Nanobody mutations against a Mortierella HPt domain

The nanobody covers a helical surface on an HPt domain-containing protein from an unclassified Mortierella. One stretch of this surface is rich in acidic and polar side chains, and beside it lie a leucine, a phenylalanine and an arginine. All structures and outcomes here are computed predictions, plausible but untested by experiment.

Target sequence: MDDEDEFSKNLVHNYFEQAQSAFDDMDAAMSSSDLAALSRLGHFLKGSSAQLGVLKVKASCEKLQYYGQGKDAQGQHSHISNEEAEKQIRILLVQMRREYDEAESYLRDFYREESPLSQE

Starting nanobody: QVQLQESGGGLVQAGDSLRLSCTTSGSAIIGRSMGWFRQAPGEEREFGASIDDDGSTNYADSVKGRFTISRDNAKNTVYLQMNSLKAEDTAVYYCAAFGIVGGVGVDGVRYWGQGTQVTVSS

Here is the predicted structure of the unmutated complex.
Amino acid sequence: MDDEDEFSKNLVHNYFEQAQSAFDDMDAAMSSSDLAALSRLGHFLKGSSAQLGVLKVKASCEKLQYYGQGKDAQGQHSHISNEEAEKQIRILLVQMRREYDEAESYLRDFYREESPLSQE
Amino acid sequence: QVQLQESGGGLVQAGDSLRLSCTTSGSAIIGRSMGWFRQAPGEEREFGASIDDDGSTNYADSVKGRFTISRDNAKNTVYLQMNSLKAEDTAVYYCAAFGIVGGVGVDGVRYWGQGTQVTVSS
């Protein structure tokens, strides 16, 4: 048994669980129009994604962080309304879930997952 | 949908110990702070203890030194070891999963368990 493979596989499994938890909380924050929570959730998942080199999800999380702070997609101050920020975030979350699904598939294949985790 | 199920409550004598367990469904325990709250008859639900994802813990002054919160992520389970129980510890104890962001007070709880009764007779 290779300890490096076991460690990396556990790190990836933790990422899958962290991402699902973050998406669940993002849905709840959208339902309550809690832009500050969405920004903090973006920051959280950005860090986890960066750790594993999941660059598309990381980039989308950074935009989420900015939109939740009332900034534009490049992190600059803007006069966008909360309503416009929510609209952009809804679009972004659809994209982010697609990017995440792609990354999950890649990571499972890369680590040769033969028995999918019971947690998704 | 995350679900939390408490167990281990019951009737004990003052000075006794009890261990509560909370098993979570799905992925709720990974990446979240977890906690225990309690509600005595006629009172508001109050914070007892919390444990974050890296294992750091916080305790209400009323239970500090007597209660220990711990987690076993592999078993999707959070524990509350309660030592030196007193009559004032009598309450319904609720397992809580906090939102990934925000505080660990009652307003930061994302999911609640159904509660388990702990009764401490003198």
């Amino acid at each position: 048994m290779d300890d490096e493979d076991e460690f990396s596989k556990n790190l990836v499994h933790n990422y899958f669980e962290q991402a699902q938890s973050a998406f669940d909380d993002m849905d709840a924050a959208m339902s309550s129009s809690d832009l500050a929570a969405l920004s903090r959730l973006g920051h959280f998942l950005k860090g986890s994604s960066a750790q594993l080199g999941v660059l598309k999800v990381k980039a989308s999380c950074e935009k989420l962080q900015y939109y939740g702070q009332g900034k534009d997609a490049q992190g600059q101050h803007s006069h966008i309304s909360n309503e416009e920020a929510e609209k952009q975030i809804r679009i972004l979350l659809v994209q982010m879930r697609r990017e995440y699904d792609e990354a999950e598939s890649y990571l499972r294949d890369f680590y040769r997952e033969e028995s999918p985790l019971s947690q998704e | 949908q995350v679900q939390l199920q408490e167990s281990g409550g019951g009737l004990v004598q003052a000075g006794d110990s009890l261990r509560l367990s909370c098993t979570t469904s799905g992925s709720a325990i990974i990446g979240r702070s977890m906690g225990w709250f309690r509600q005595a008859p006629g009172e508001e639900r109050e914070f007892g203890a919390s444990i974050d994802d890296d294992g750091s813990t916080n305790y209400a002054d009323s239970v500090k030194g007597r209660f220990t919160i711990s987690r076993d992520n592999a078993k999707n389970t959070v524990y509350l070891q309660m030592n030196s129980l007193k009559a004032e510890d009598t309450a319904v104890y609720y397992c809580a999963a906090f939102g990934i962001v925000g505080g660990v007070g009652v307003d930061g709880v994302r999911y609640w368990g159904q509660g388990t009764q702990v009764t401490v007779s003198s």

Residues are numbered sequentially along each chain, not by an antibody scheme. At the start, Ile30 in the binder's CDR1 loop rests on target Glu17 and makes a backbone hydrogen bond to Ser21. In CDR3, Ile100 lies against target Ser21, Ala22, Asp25, Leu41 and Phe44, with a backbone hydrogen bond to Asp25, while Val101 touches Arg40 and Leu41. Binder Arg32 and Arg110 both form salt bridges with target Asp25. Every mutation is in the binder, and each mutant is compared with its parent, the best design so far.

1. Gly99 to Asp, in CDR3, makes the nanobody much less likely to bind, by the model. Gly99 only grazes target Asp25, and the mutant cannot be placed reliably on the target. A new carboxylate may repel Asp25, or the loop may need glycine's small size and flexibility.

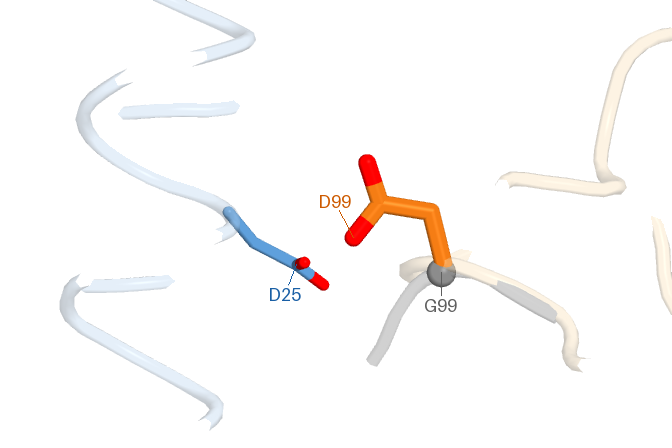
Gly99 to Asp, overlaid on the parent's pose near target Asp25, with the old residue gray, the new side chain orange and target residues blue. Dashes in these pictures mark polar contacts in a single prediction; the description keeps to bonds found in a majority of the models.

2. Ser27 to Arg, in CDR1, raises the predicted likelihood of binding, and this mutant becomes the parent. Serine hardly reaches target Gln20 and Ser21, whereas arginine lies against both and forms a salt bridge with Asp24. These gains appear to outweigh the loss of the backbone hydrogen bond from binder Ile30 to Ser21.

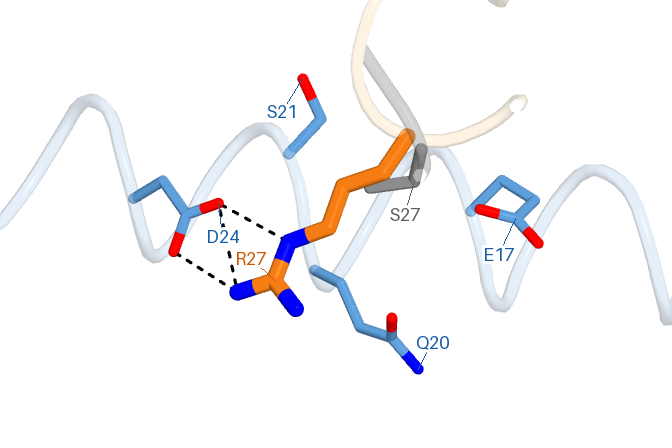
Ser27 to Arg, with target Glu17, Gln20, Ser21 and Asp24.

3. Val101 to Met with Arg110 to Gln gives a mutant that the model finds far less likely to bind. In the parent, Val101 sits against target Ala37, Arg40 and Leu41, while Arg110 pairs with Asp25 and touches Ala28. The mutant has no dependable pose. Either crowding by methionine or the lost positive charge could be responsible.

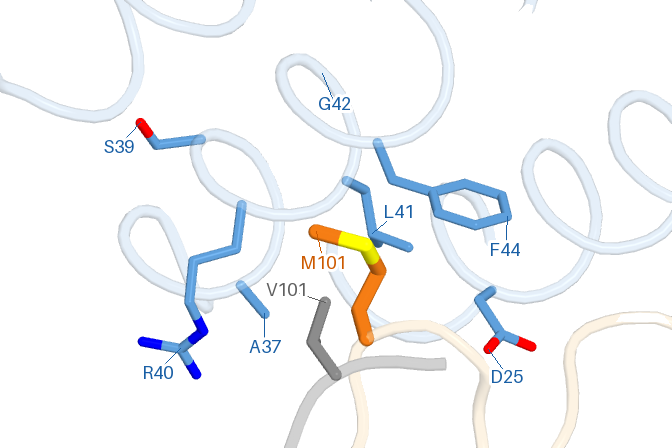
Val101 to Met on the parent's pose, near target Ala37, Arg40, Leu41 and Phe44.

4. With Arg32 to Ser and Arg110 to Lys, predicted binding becomes much less likely. Both arginines that pair with target Asp25 are replaced, and the model settles on no clear arrangement. Serine is short and neutral, and lysine keeps the charge in a different shape, but their effects cannot be separated here.

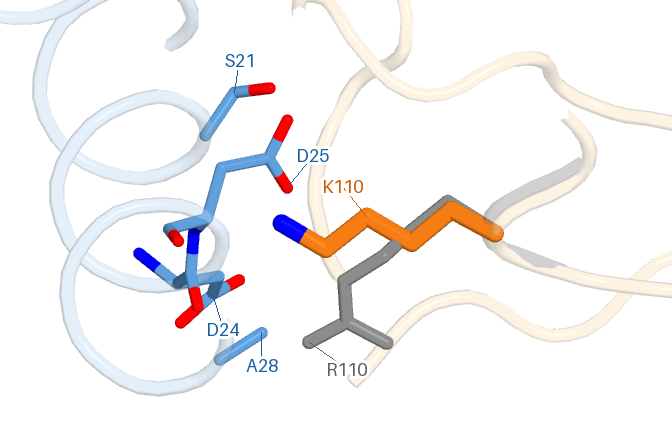
Arg110 to Lys on the parent's pose, near target Asp24, Asp25 and Ala28.

5. Arg32 to Leu alone leaves the nanobody far less likely to bind in the model. Leucine cannot reproduce the salt bridge from this CDR1 position to target Asp25, and no convincing complex emerges. A hydrocarbon side chain seems a poor partner for that carboxylate.

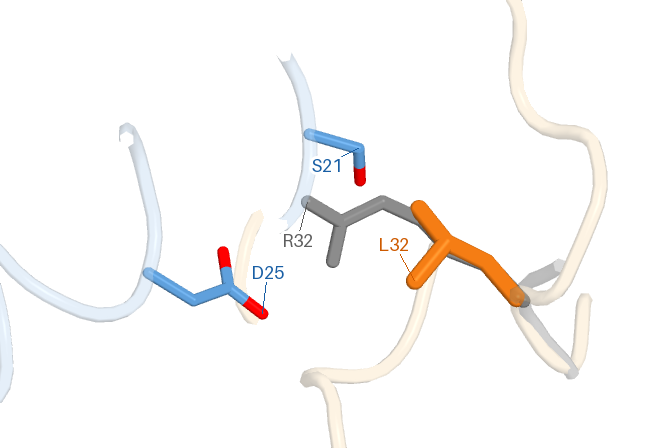
Arg32 to Leu on the parent's pose, beside target Ser21 and Asp25.

6. Arg27 to Thr together with Ile30 to Lys is more likely to bind, by the model, and both mutations carry forward. Thr27 rests against target Asp24, trading the salt bridge for a hydrogen bond. Lys30 keeps isoleucine's contact with target Glu17 and adds a salt bridge to it. Elsewhere, binder Val101 reaches Phe44, and binder Arg110 switches its salt bridge from Asp25 to Asp34, coming near the like charge of target Arg40. Both new residues suit acidic neighbours, but neither can be credited alone.

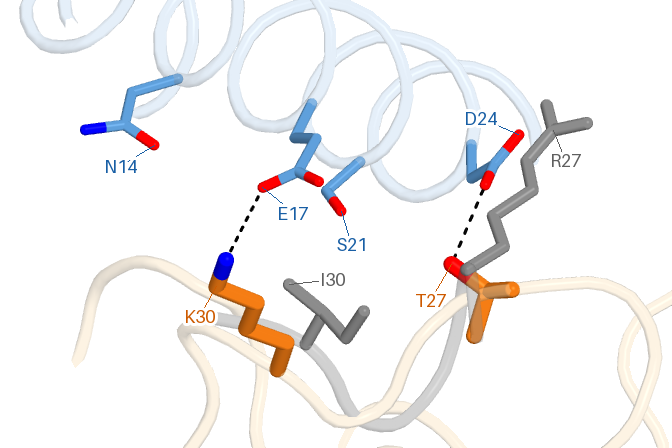
Arg27 to Thr and Ile30 to Lys, with the parent overlaid on the new pose, near target Asn14, Glu17, Ser21 and Asp24.

7. Arg32 to Tyr plus Arg110 to Lys sharply lowers the modelled chance of binding. The parent's arginines pair with target Asp25 and Asp34, respectively, and the mutant has no trustworthy placement. Losing the charge at position 32 is a plausible cause, though the lysine may also contribute.

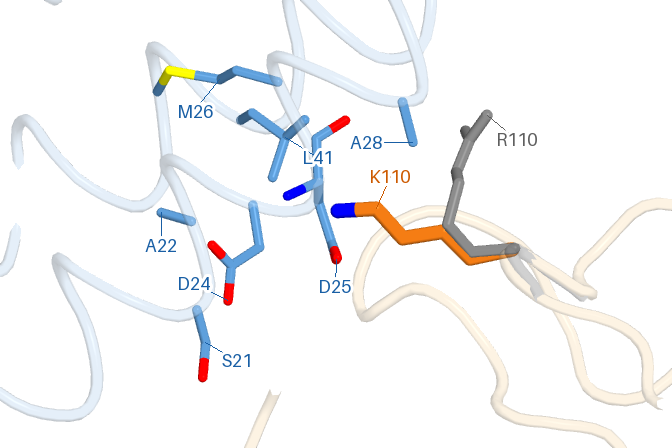
Arg110 to Lys on the parent's pose, with target Asp24, Asp25, Ala28 and Leu41.

8. Arg110 to Lys by itself is much less likely to bind, according to the model. Lysine touches target Asp25 and Ala28 but forms no salt bridge to replace the one with Asp34, and binder Ile100 loses contact with Ser21. Positive charge alone is apparently not enough at this CDR3 position.

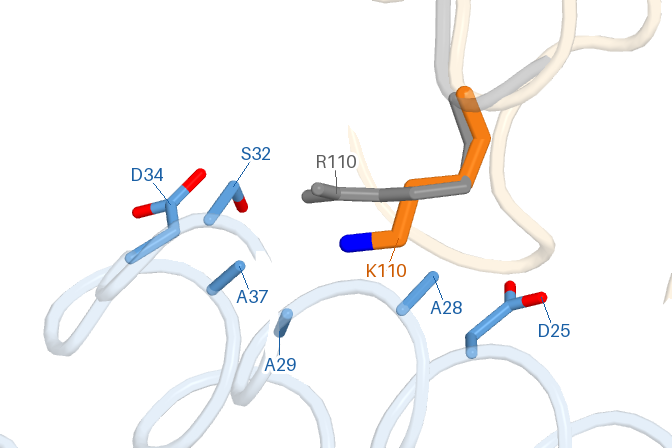
Arg110 to Lys, with target Asp25, Ala28 and Asp34.

9. Arg110 to Tyr makes predicted binding more likely and gives the new parent. Tyrosine lies against target Asp25, giving up the Ala28 contact and the Asp34 salt bridge, while binder Tyr111 stops packing against Asp25. Relief of repulsion from target Arg40 may help, but the contacts do not fully explain the gain.

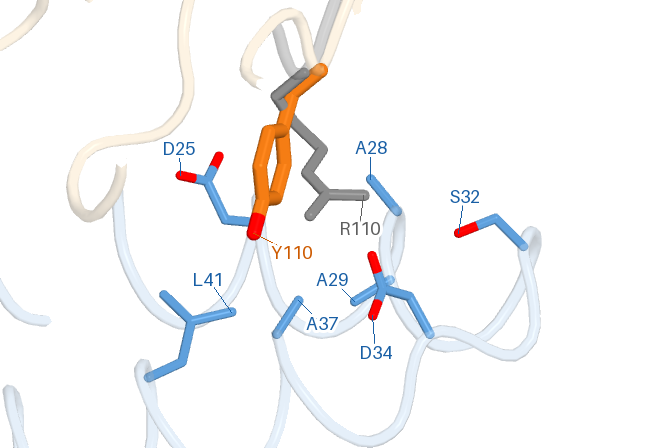
Arg110 to Tyr, with target Asp25, Ala28, Asp34 and Leu41.

10. After Val101 to Glu, the model finds binding far less likely. Valine fits against target Arg40, Leu41 and Phe44, whereas the mutant adopts no reliable pose. Placing a negative charge on this partly hydrophobic patch, near the acidic stretch, is probably costly in this parent.

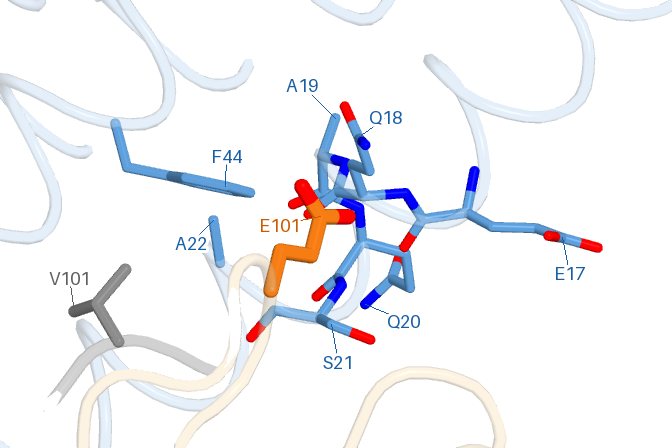
Val101 to Glu on the parent's pose, with target Gln18, Ser21, Ala22 and Phe44.

11. Val101 to Glu combined with Tyr110 to Arg is more likely to bind, by the model, and becomes the parent. Glu101 keeps valine's contacts and adds a salt bridge to target Arg40, although it sits near the negative Asp25. Arg110, again close to Arg40, pairs with Asp25 and touches Ala28, and binder Tyr111 packs against Asp25 once more. The mutations depend on each other: glutamate alone is strongly disfavored, and arginine alone would restore the previous parent. A reasonable inference is that each new charge offsets the repulsion felt by the other.

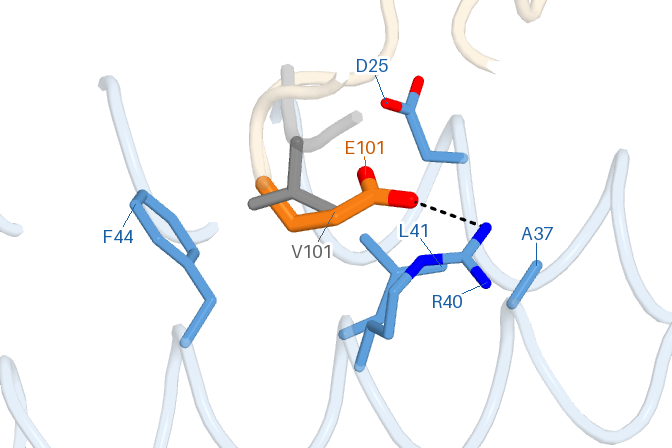
Val101 to Glu, with target Asp25, Arg40, Leu41 and Phe44.

12. Tyr111 to Leu, in CDR3, greatly reduces the computed likelihood of binding. Tyrosine hydrogen bonds to target Asp25 and the backbone of Asp24, and rests on Asp25 and Ala28. Leucine makes no lasting contact, and binder Thr27 no longer packs against Asp24. The site seems to need tyrosine's reach and hydroxyl group.

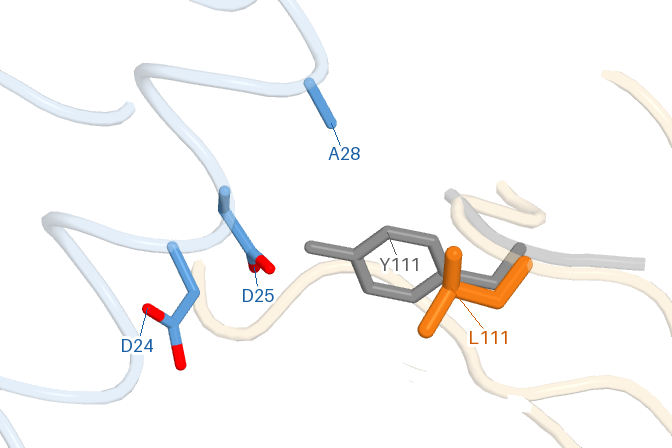
Tyr111 to Leu, with target Asp24, Asp25 and Ala28.

13. Tyr111 to Gly is also far less likely to bind in the model. Removing the side chain takes away the ring and hydroxyl facing target Asp24, Asp25 and Ala28, and the pose becomes uncertain. Extra loop flexibility may add to the cost.

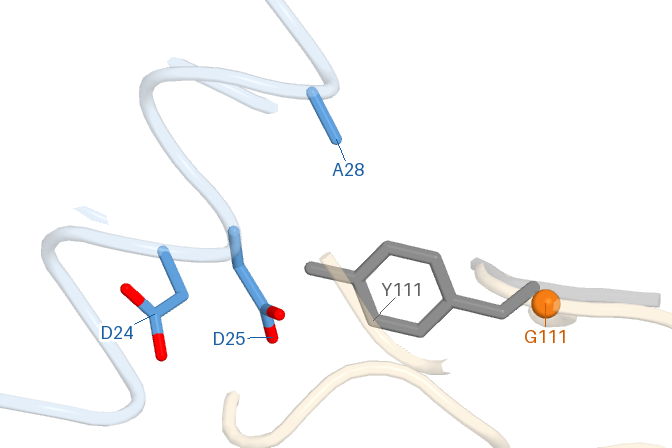
Tyr111 to Gly on the parent's pose, beside target Asp24, Asp25 and Ala28.

14. Gly26 to Leu with Arg110 to Lys makes modelled binding much less likely. Gly26, in CDR1, just brushes target Asp24, and leucine finds no stable partner. Lys110 still touches Asp25 and Ala28 but lacks the salt bridge. Binder Thr27 and Lys30 also lose their packing against Asp24 and Glu17. The result echoes mutant 8, although Leu26 may share responsibility.

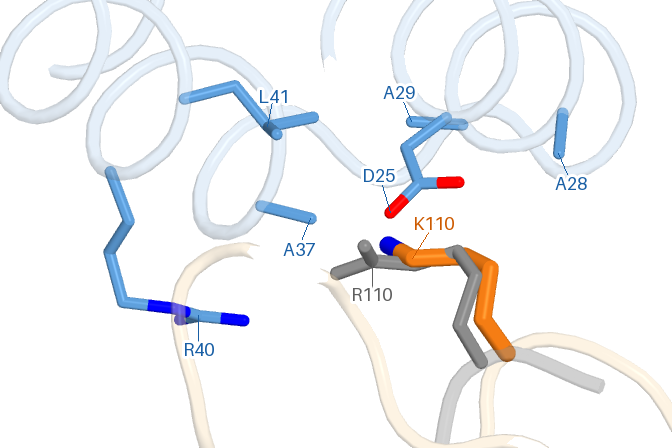
Arg110 to Lys, with target Asp25, Ala28, Arg40 and Leu41.

15. With Arg32 to Ser alone, the predicted chance of binding falls steeply. The parent's salt bridge to target Asp25 is beyond a short, neutral side chain, and the model cannot position the mutant with confidence. Polarity alone appears insufficient.

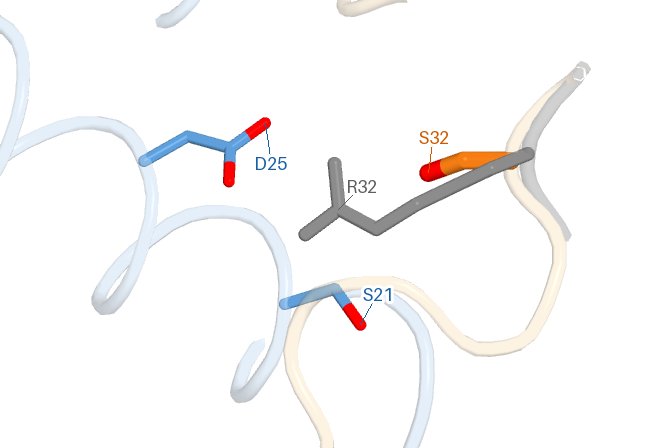
Arg32 to Ser on the parent's pose, near target Ser21 and Asp25.

16. Arg32 to Ile yields a mutant much less likely to bind, by the model. It too gives up the salt bridge to target Asp25 and has no well-defined pose. Polar and hydrophobic replacements fare alike, which suggests that arginine's charge and reach are what matter.

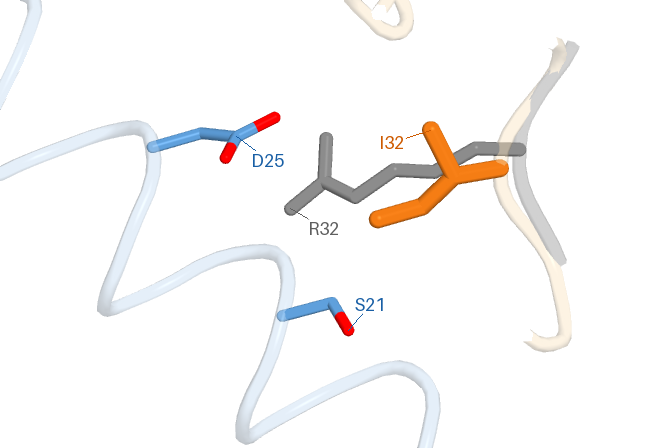
Arg32 to Ile on the parent's pose, near target Ser21 and Asp25.

The best design is mutant 11, which has a confidently modelled interface and is predicted to be far more likely to bind than the start. Its net mutations are Ser27 to Thr, Ile30 to Lys and Val101 to Glu.

Final nanobody: QVQLQESGGGLVQAGDSLRLSCTTSGTAIKGRSMGWFRQAPGEEREFGASIDDDGSTNYADSVKGRFTISRDNAKNTVYLQMNSLKAEDTAVYYCAAFGIEGGVGVDGVRYWGQGTQVTVSS

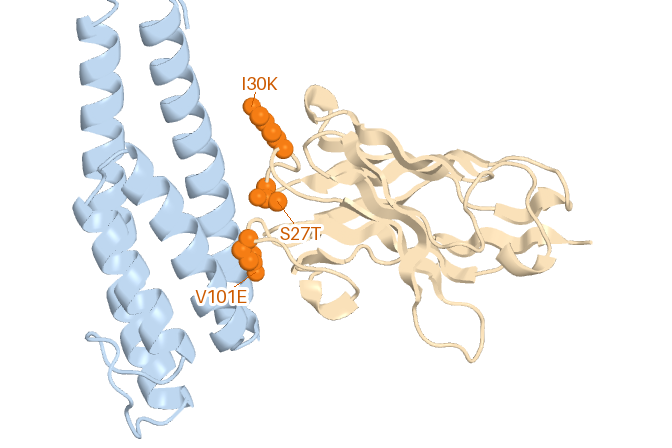
The final complex, with the target pale blue, the binder pale orange and the side chains that differ from the start as orange spheres.

The predictions favor a binder organized around target Asp25, with salt bridges from Arg32 and Arg110, a hydrogen bond from Tyr111 and a backbone hydrogen bond from Ile100, whose hydrophobic side chain also meets target Ala22 and Phe44. In CDR1, they favor a hydrogen-bonding threonine at 27 for target Asp24 together with a positive lysine at 30 for Glu17. Binder positions 101 and 110 are best chosen as a pair: valine goes well with tyrosine, but glutamate facing target Arg40 does better, provided that 110 is arginine. The predictions argue against neutral residues at 32, aspartate at 99, lysine at 110, leucine or glycine at 111, and glutamate at 101 without its accompanying arginine.